Design review of a nanobody against an archaeal FeoA family protein

A valine on a strand of the target, an archaeal FeoA family protein, stood out in the binding site: the starting nanobody both packed against its side chain and hydrogen-bonded to its backbone.

Target sequence: MKLSELRPGETGVVTKVTGTGAIHRRLLAMGILPGTVIRVARLSPFGDPIEYEIRGVFISLRRSEAEYVEIDRIVPLHLIPAGEKVRIVILDGGMNFIRNMGSIGISPGKIIEIISPCCPMRVRTELGEYYVGRGEAYRIYVR

Starting nanobody: QVQLVESGGGLVQPGRSLRLSCAASGYLLDYFPTAWYRQAPGKQRELVASITSDGSTNYADSVKGRFTISRDNGKNTVYLQMNSLKPEDTAVYYCNVQNLPYWGQGTQVTVSS

Folding the sequences together gives this model.
Amino acid sequence: MKLSELRPGETGVVTKVTGTGAIHRRLLAMGILPGTVIRVARLSPFGDPIEYEIRGVFISLRRSEAEYVEIDRIVPLHLIPAGEKVRIVILDGGMNFIRNMGSIGISPGKIIEIISPCCPMRVRTELGEYYVGRGEAYRIYVR
Amino acid sequence: QVQLVESGGGLVQPGRSLRLSCAASGYLLDYFPTAWYRQAPGKQRELVASITSDGSTNYADSVKGRFTISRDNGKNTVYLQMNSLKPEDTAVYYCNVQNLPYWGQGTQVTVSS
């Protein structure tokens, strides 16, 4: 889907940046590249421009600019209710974070079940049942 | 940002096979169109093979029938199986998400008698 189609409060991961020349270079210079996690912060009163958040930094794009950004929808783990099964897409952190999550069965492609919601979350992985703290649950993205 | 690590390169005789691996830390590769590229000394980096998120594949004419790109969803890994290797396949091989402007170190493949 296009980034312009993402609704306020929703999150996506950039899968492709299209276009050529100045618009392509501008998007890359803003840090919009494959793997970038983007949240829609809000729309202006007329729905253009759109305010986005990337790692705590707010940026504005017109809908025409956001059309050059292809994304897939993802959800931060802390928002997932009990009883849901989800697939891990992104662990947004350093190697220690990734390794620690992997040691309890939380790694890209794995399916986990939410036993109790944030926070702390209780999850069931292929390795057993574990608690995931608030900090971790904000940095794990699922589908 | 997505970081990919290539492995499996080496020195081999013509006609032999190698299997290259491409892994990402913290990212599910299924979401991203992924490709293998190669760069011989003094040449531009060229596309070798690509695989889409739905599993469709494309190959450069010079490698069709000899190389196979594949994905193992259980291991979050993309492979390049290289059969019937020739000296002209000698290059540094890179795995990348398509249109990502940053490149890893790659893995050296050398084919010589």
């Amino acid at each position: 889907m296009k980034l312009s189609e993402l609704r306020p409060g929703e999150t996506g991961v950039v899968t492709k940046v299209t276009g050529t020349g100045a618009i392509h270079r501008r998007l890359l210079a803003m840090g919009i590249l494959p793997g970038t996690v983007i949240r829609v912060a809000r729309l202006s009163p007329f729905g253009d421009p759109i305010e986005y958040e990337i790692r705590g930094v707010f940026i504005s794009l017109r809908r025409s600019e956001a059309e050059y950004v292809e994304i897939d929808r993802i959800v931060p783990l802390h928002l997932i209710p009990a009883g849901e099964k989800v697939r891990i897409v992104i662990l947004d952190g350093g190697m220690n974070f990734i390794r620690n999550m992997g040691s309890i069965g939380i790694s890209p492609g794995k399916i986990i079940e939410i036993i109790s919601p944030c926070c702390p979350m209780r999850v069931r992985t292929e390795l057993g049942e574990y608690y995931v703290g608030r900090g971790e649950a904000y940095r794990i993205y699922v589908r | 940002q997505v970081q990919l690590v290539e492995s499996g390169g080496g020195l081999v005789q013509p006609g032999r096979s190698l299997r290259l691996s491409c892994a990402a830390s913290g990212y599910l590769l299924d979401y991203f169109p992924t490709a293998w590229y190669r760069q011989a000394p003094g040449k531009q980096r060229e596309l070798v093979a690509s695989i889409t998120s739905d599993g469709s594949t494309n190959y450069a004419d010079s490698v069709k029938g000899r190389f196979t790109i594949s994905r193992d969803n259980g291991k979050n890994t993309v492979y390049l199986q290289m059969n019937s290797l020739k000296p002209e396949d000698t290059a540094v091989y890179y795995c990348n998400v398509q249109n990502l402007p940053y490149w890893g170190q790659g893995t050296q493949v050398t084919v010589s008698s």

All structures and binding effects described here came from computation, not measurement. Residues are numbered sequentially along each chain, not by an antibody scheme.

The valine was target V89, and its backbone partner was L28 in the binder's CDR1. In the same loop, G26 made a backbone hydrogen bond with target L91, D30 formed a salt bridge with target R87, and Y27, Y31 and F32 laid their rings against the surrounding surface. CDR3 met target L33 and P34, while framework residue S25 rested on target M95. Each candidate was built from, and compared with, the best design up to that point, called the reference.

Candidate 1. The changes were L28V in CDR1 and Y102L in CDR3. Besides its backbone bond, binder L28 had touched target R87, V89, P108 and G109, and binder Y102 had rested on target L33. Following these changes, the complex showed severely impaired predicted binding. No reliable binding pose emerged, and the starting design remained the reference. The shorter, beta-branched valine may have fitted poorly, or leucine may have been a poor substitute for the ring at 102, but the effects could not be separated.

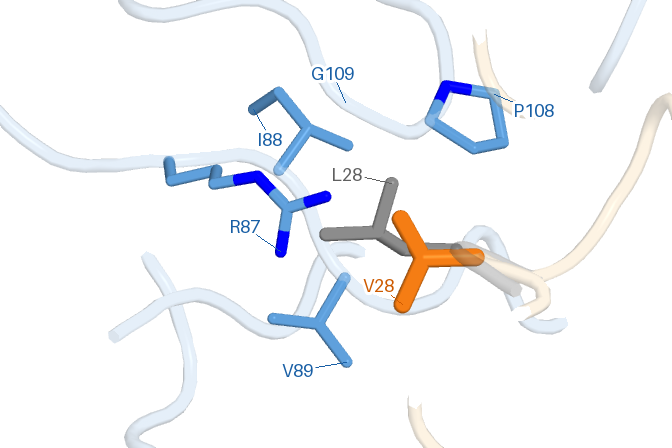
Binder change L28V, with the old side chain in gray, the new one in orange, and target R87, V89, P108 and G109 in blue. Throughout, dashed lines are the polar contacts of just the one model drawn; only those that persist from model to model count as bonds in the text.

Candidate 2. Y27I replaced a CDR1 tyrosine that had packed against target G35 and I90 and hydrogen-bonded to the backbone of G35. With Y27I, the modelled association seemed to deteriorate sharply. The binder could not be placed on the target with confidence, and the change was dropped. Glycine has no side chain and leaves its backbone open to a flat ring, so isoleucine probably lacked both the shape and the hydroxyl that suited this spot.

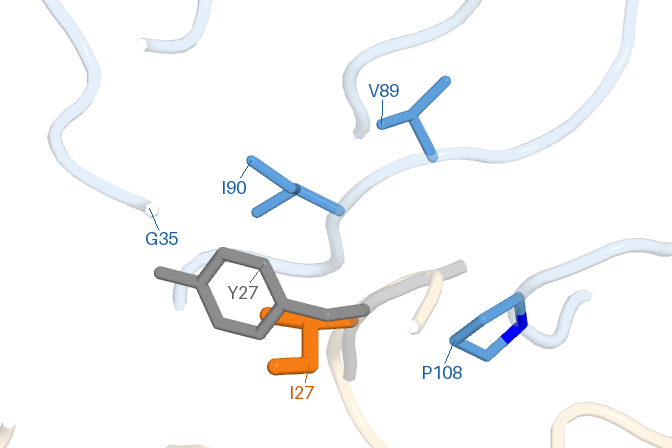
Binder change Y27I beside target G35, V89, I90 and P108.

Candidate 3. L28F and D30S were made together in CDR1. Binder L28 had lain among target R87, V89, P108 and G109, and binder D30 had paired with that same arginine. Carrying both changes, the computed complex appeared far less stable than the reference. It had no dependable pose, and neither change was kept. Serine cannot replace the charge of aspartate, which was a plausible cause, although this candidate alone could not rule out the bulk of the phenylalanine.

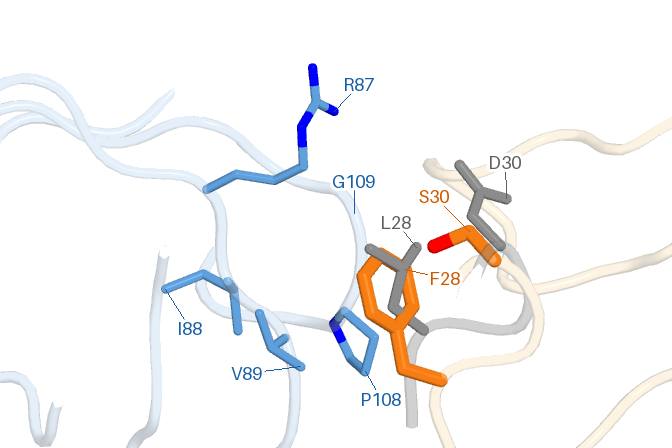
Binder changes L28F and D30S with target R87, V89, P108 and G109.

Candidate 4. Q98I and N99D altered neighbouring CDR3 residues at the margin of the interface. Binder Q98 had grazed target P34, and binder N99 had lightly brushed target K16, V17 and P34. The computed call on the pair was better. The new side chains touched the same residues just as faintly, but binder P101 now packed against target L33. An acid near target K16 may have helped through long-range attraction, or the loop may have settled differently; neither change could be credited alone. Both were carried into the new reference.

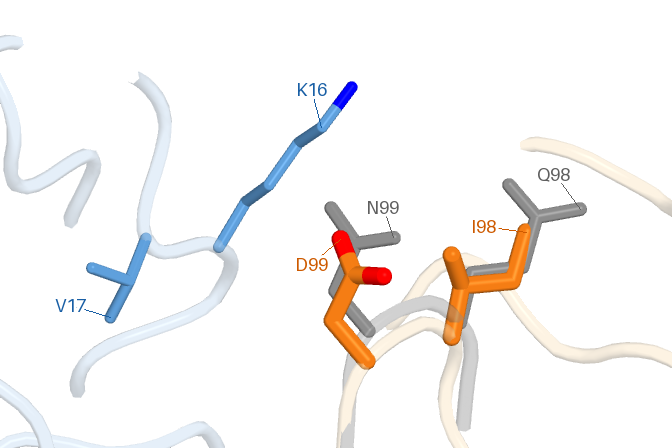
Binder changes Q98I and N99D near target K16 and V17.

Candidate 5. D99W put a large aromatic residue in place of the new CDR3 aspartate, which had only skimmed target K16, V17 and P34. In silico, D99W was expected to lower affinity greatly. No trustworthy pose was found, and D99 stayed. The faint earlier contacts did not explain so large a loss. There may have been too little room for an indole ring, and removing a negative charge near the target lysine may have added to the cost.

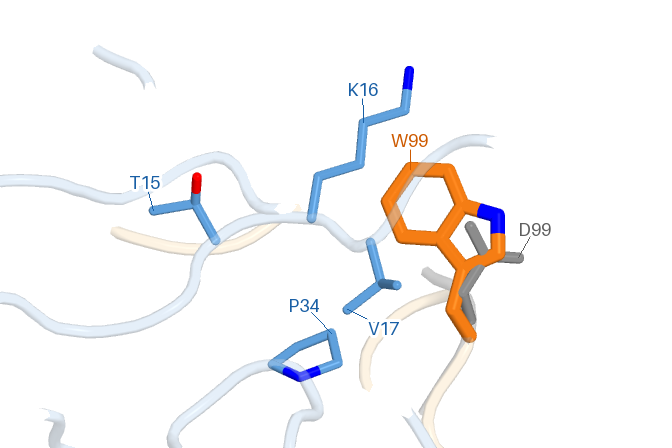
Binder change D99W with target T15, K16, V17 and P34.

Candidate 6. Y31I exchanged a CDR1 tyrosine that, in the reference, had packed against target V89 and R143 and hydrogen-bonded to R143. Per the model, binding after Y31I moved strongly upward. The isoleucine sat on target V13, T15 and V89, and binder D30 gained a salt bridge with target R143. Binder F32 traded target V13 for P34, while binder L28 lost touch with target G109. A compact aliphatic side chain probably suited this patch of small branched residues, and removing the ring may have freed the arginine to pair with D30. Y31I joined the reference.

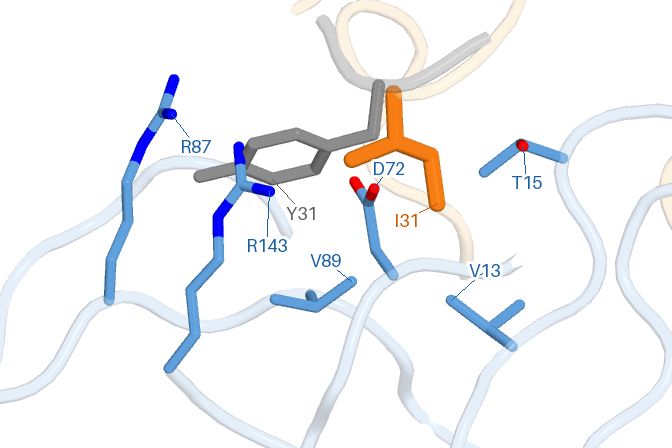
Binder change Y31I among target V13, T15, D72, R87, V89 and R143.

Candidate 7. F32L changed the next CDR1 residue, whose ring had covered target T15, P34 and G35. Following F32L, the complex showed impaired binding in the prediction. Leucine retained only the contact with G35. Binder L28 regained target G109 and binder I31 reached target I90, but these gains evidently did not compensate. The broad ring seemed necessary to span the target's strand at T15 and its loop at P34, and F32 was retained.

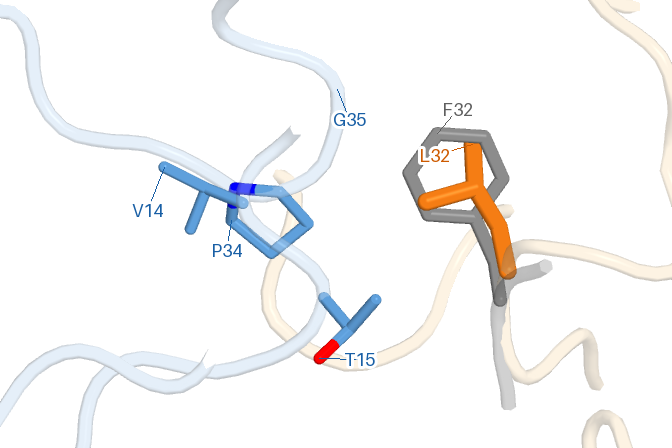
Binder change F32L against target V14, T15, P34 and G35.

Candidate 8. F32I placed a beta-branched side chain at the same position, again replacing the ring that lay on target T15, P34 and G35. With F32I, the predicted association seemed to deteriorate badly. Isoleucine touched P34 alone, and the reference stood. Since both aliphatic replacements covered only part of the patch, the size and flatness of phenylalanine probably mattered beyond its hydrophobicity. The contacts did not show why isoleucine fared worse than leucine.

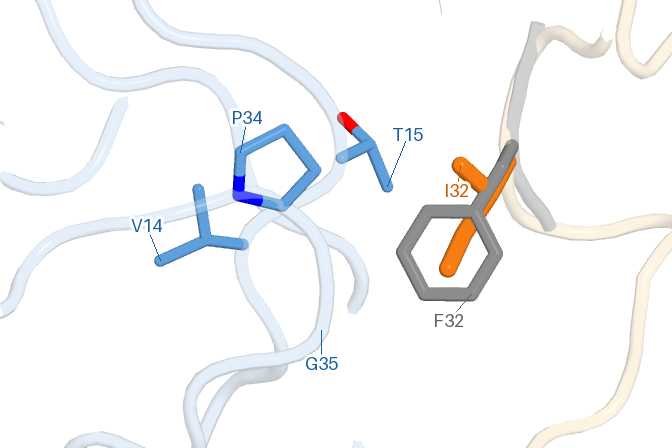
Binder change F32I against target V14, T15, P34 and G35.

Candidate 9. L28F in CDR1 was combined with L100M in CDR3. Binder L28 had contacted target R87, V89 and P108, and binder L100 had lain on target L33 and P34. Carrying these changes, the modelled complex appeared about as stable as the reference. F28 preserved the leucine's contacts, including the backbone bond, and added target G109. M100 held only target P34, and binder D30 lost its salt bridge to target R87. Gains and losses may have cancelled, and neither change was adopted. Phenylalanine could evidently fit at 28, which cast suspicion on D30S in candidate 3, although the reference had changed since then.

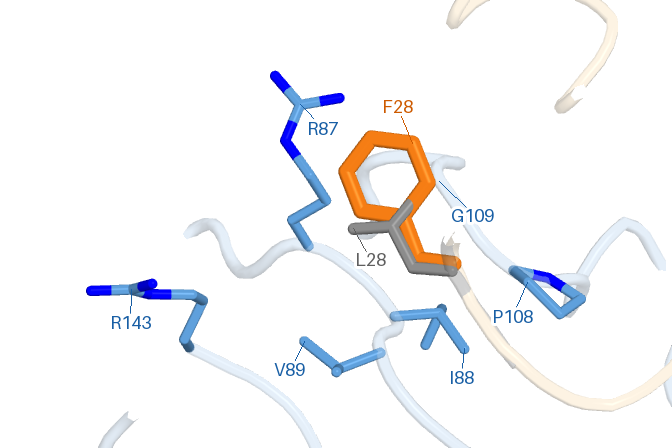
Binder change L28F with target R87, V89, P108, G109 and R143.

Candidate 10. G26F and D30Y introduced aromatic rings into CDR1. Binder G26 had bonded through its backbone to target L91, and binder D30 had formed salt bridges with target R87 and R143. The predicted call on this pair was far worse. The model gave no convincing pose, and both changes were discarded. Tyrosine removed the charge facing the arginines, while phenylalanine may have crowded the backbone pairing or disfavored a conformation open to glycine. Either could have been enough.

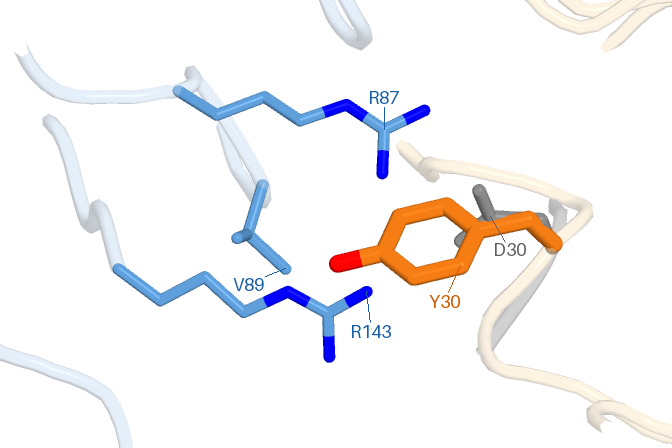
Binder change D30Y, laid onto the earlier design's pose, with target R87, V89 and R143.

Candidate 11. The changes were L28D and Y102F. Binder L28 had packed against target R87, V89 and P108, and binder Y102 against target L33. In silico, the pair was expected to lower affinity. D28 kept the backbone bond, still touched target V89 and P108, and formed a salt bridge with target R87; F102 stayed on target L33. Because the ring at 102 kept its contact, the likelier cost was placing a charge against nonpolar valine and proline, though the changes were not tested separately. The reference was unchanged.

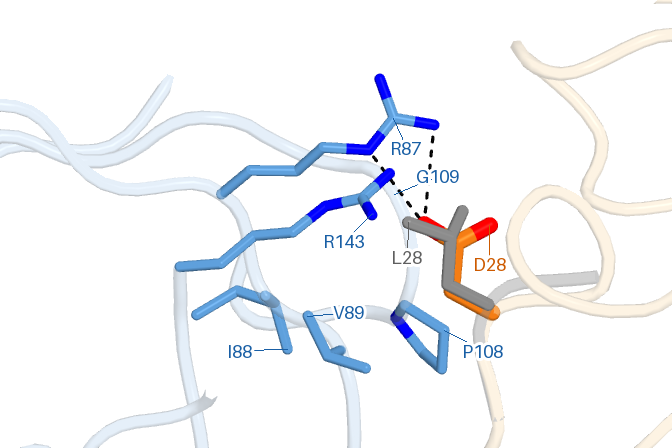
Binder change L28D among target R87, V89, P108, G109 and R143.

Candidate 12. I98V shortened the binder's CDR3 isoleucine, which had made only glancing contact with target P34. Per the model, binding after I98V moved neither up nor down to any clear degree. Valine had no persistent contact with the target, suggesting that the extra carbon of isoleucine contributed little directly. The reference kept I98.

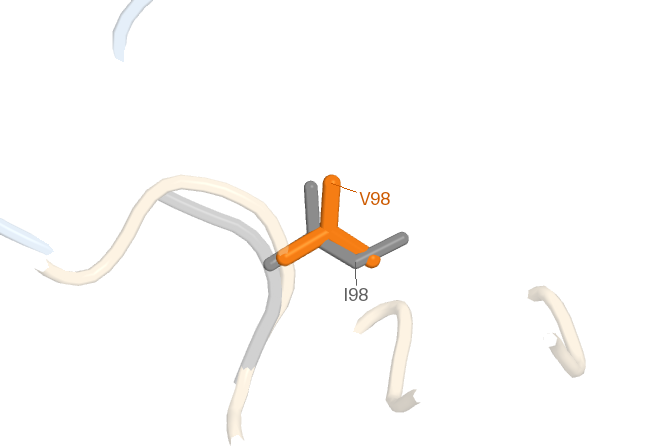
Binder change I98V, with no target residue close enough to be drawn.

Candidate 13. Y27F removed the hydroxyl from the CDR1 tyrosine, which in this reference had packed against target G35 and I90. Following Y27F, the complex showed weaker computed binding. The ring now merely brushed target V89, I90 and P108, and binder I31 lost its contact with target V13. The hydroxyl may have helped to seat the ring and the loop around it. That reading was tentative, because the starting hydrogen bond to target G35 was no longer evident in the reference. Y27 stayed.

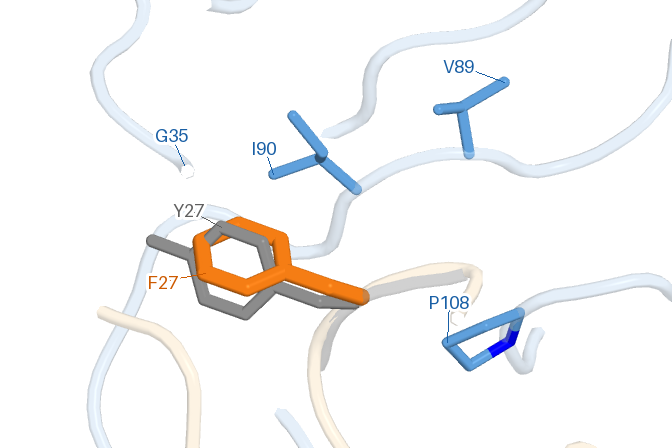
Binder change Y27F beside target G35, V89, I90 and P108.

Candidate 14. P33D replaced a CDR1 proline that had scarcely reached target T15. With P33D, the predicted association seemed to improve. The aspartate formed a salt bridge with target K16, so a nearly idle position now engaged the edge of the site. This charge pairing was the likeliest reason, although releasing the backbone constraint of proline may also have contributed. P33D was carried forward.

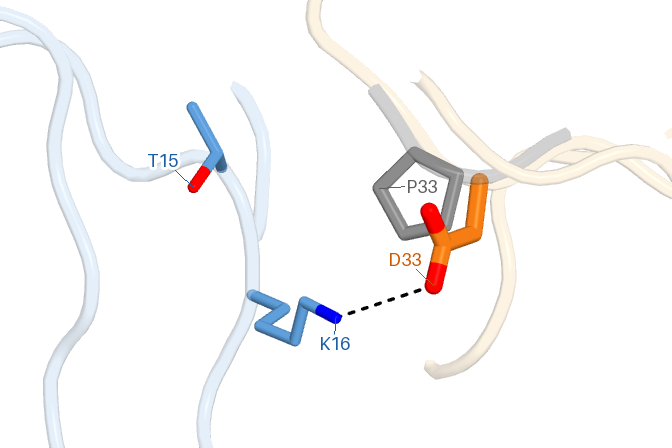
Binder change P33D next to target T15 and K16.

Candidate 15. Y27N put a small polar amide in place of the binder ring that lay on target G35 and I90. Carrying Y27N, the modelled complex appeared much less stable than the reference. No pose could be assigned with confidence, and the change was not kept. Asparagine can form hydrogen bonds but lacks the reach and packing surface of tyrosine. Together with Y27I and Y27F, this suggested that the position needed both the ring and its hydroxyl.

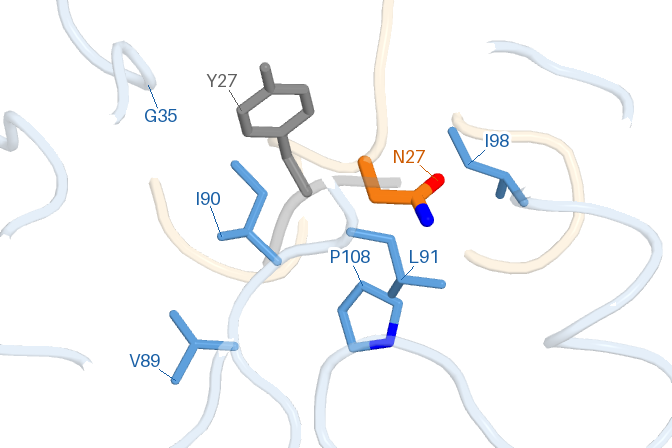
Binder change Y27N with target G35, V89, I90, L91 and P108.

The best design overall was candidate 14, which carried Y31I, P33D, Q98I and N99D. It was predicted to bind far better than the starting nanobody, and its interface was modelled with confidence.

Final nanobody: QVQLVESGGGLVQPGRSLRLSCAASGYLLDIFDTAWYRQAPGKQRELVASITSDGSTNYADSVKGRFTISRDNGKNTVYLQMNSLKPEDTAVYYCNVIDLPYWGQGTQVTVSS

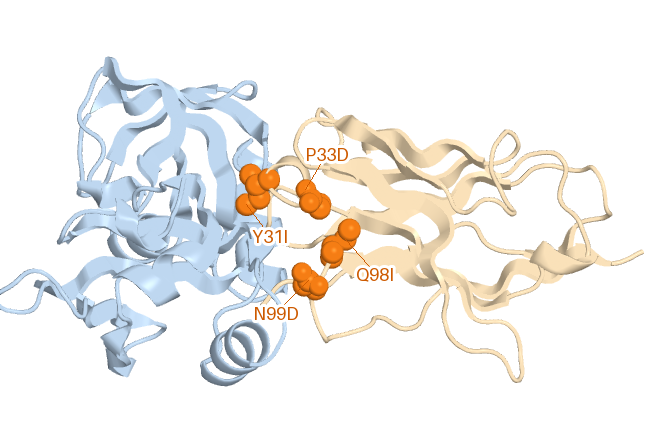
The whole final complex, with the target in pale blue, the binder in pale orange, and the side chains that differ from the start as orange spheres.

The predictions favored a binder whose CDR1 carried most of the interface, with backbone hydrogen bonds from G26 to target L91 and from L28 to target V89. They favored tyrosine at binder position 27, against target G35 and I90, and a sizeable nonpolar residue at 28, where leucine served and phenylalanine was tolerated in one pairing. Position 31 did much better with isoleucine than with tyrosine over target V13 and T15, whereas 32 preferred phenylalanine across target T15, P34 and G35. Acids complemented the basic residues of the site, with binder D30 facing target R87 and R143 and binder D33 facing target K16. In CDR3, V97, L100, P101 and Y102 covered target L33 and P34. Binder I98 and D99 helped as a pair, and valine did about as well at 98.

The predictions argued against replacing binder Y27, putting leucine or isoleucine at 32, or placing tryptophan at 99. With less certainty, because those changes came in pairs, they also disfavored bulk at 26, valine or aspartate at 28, loss of the acid at 30, and loss of the ring at 102.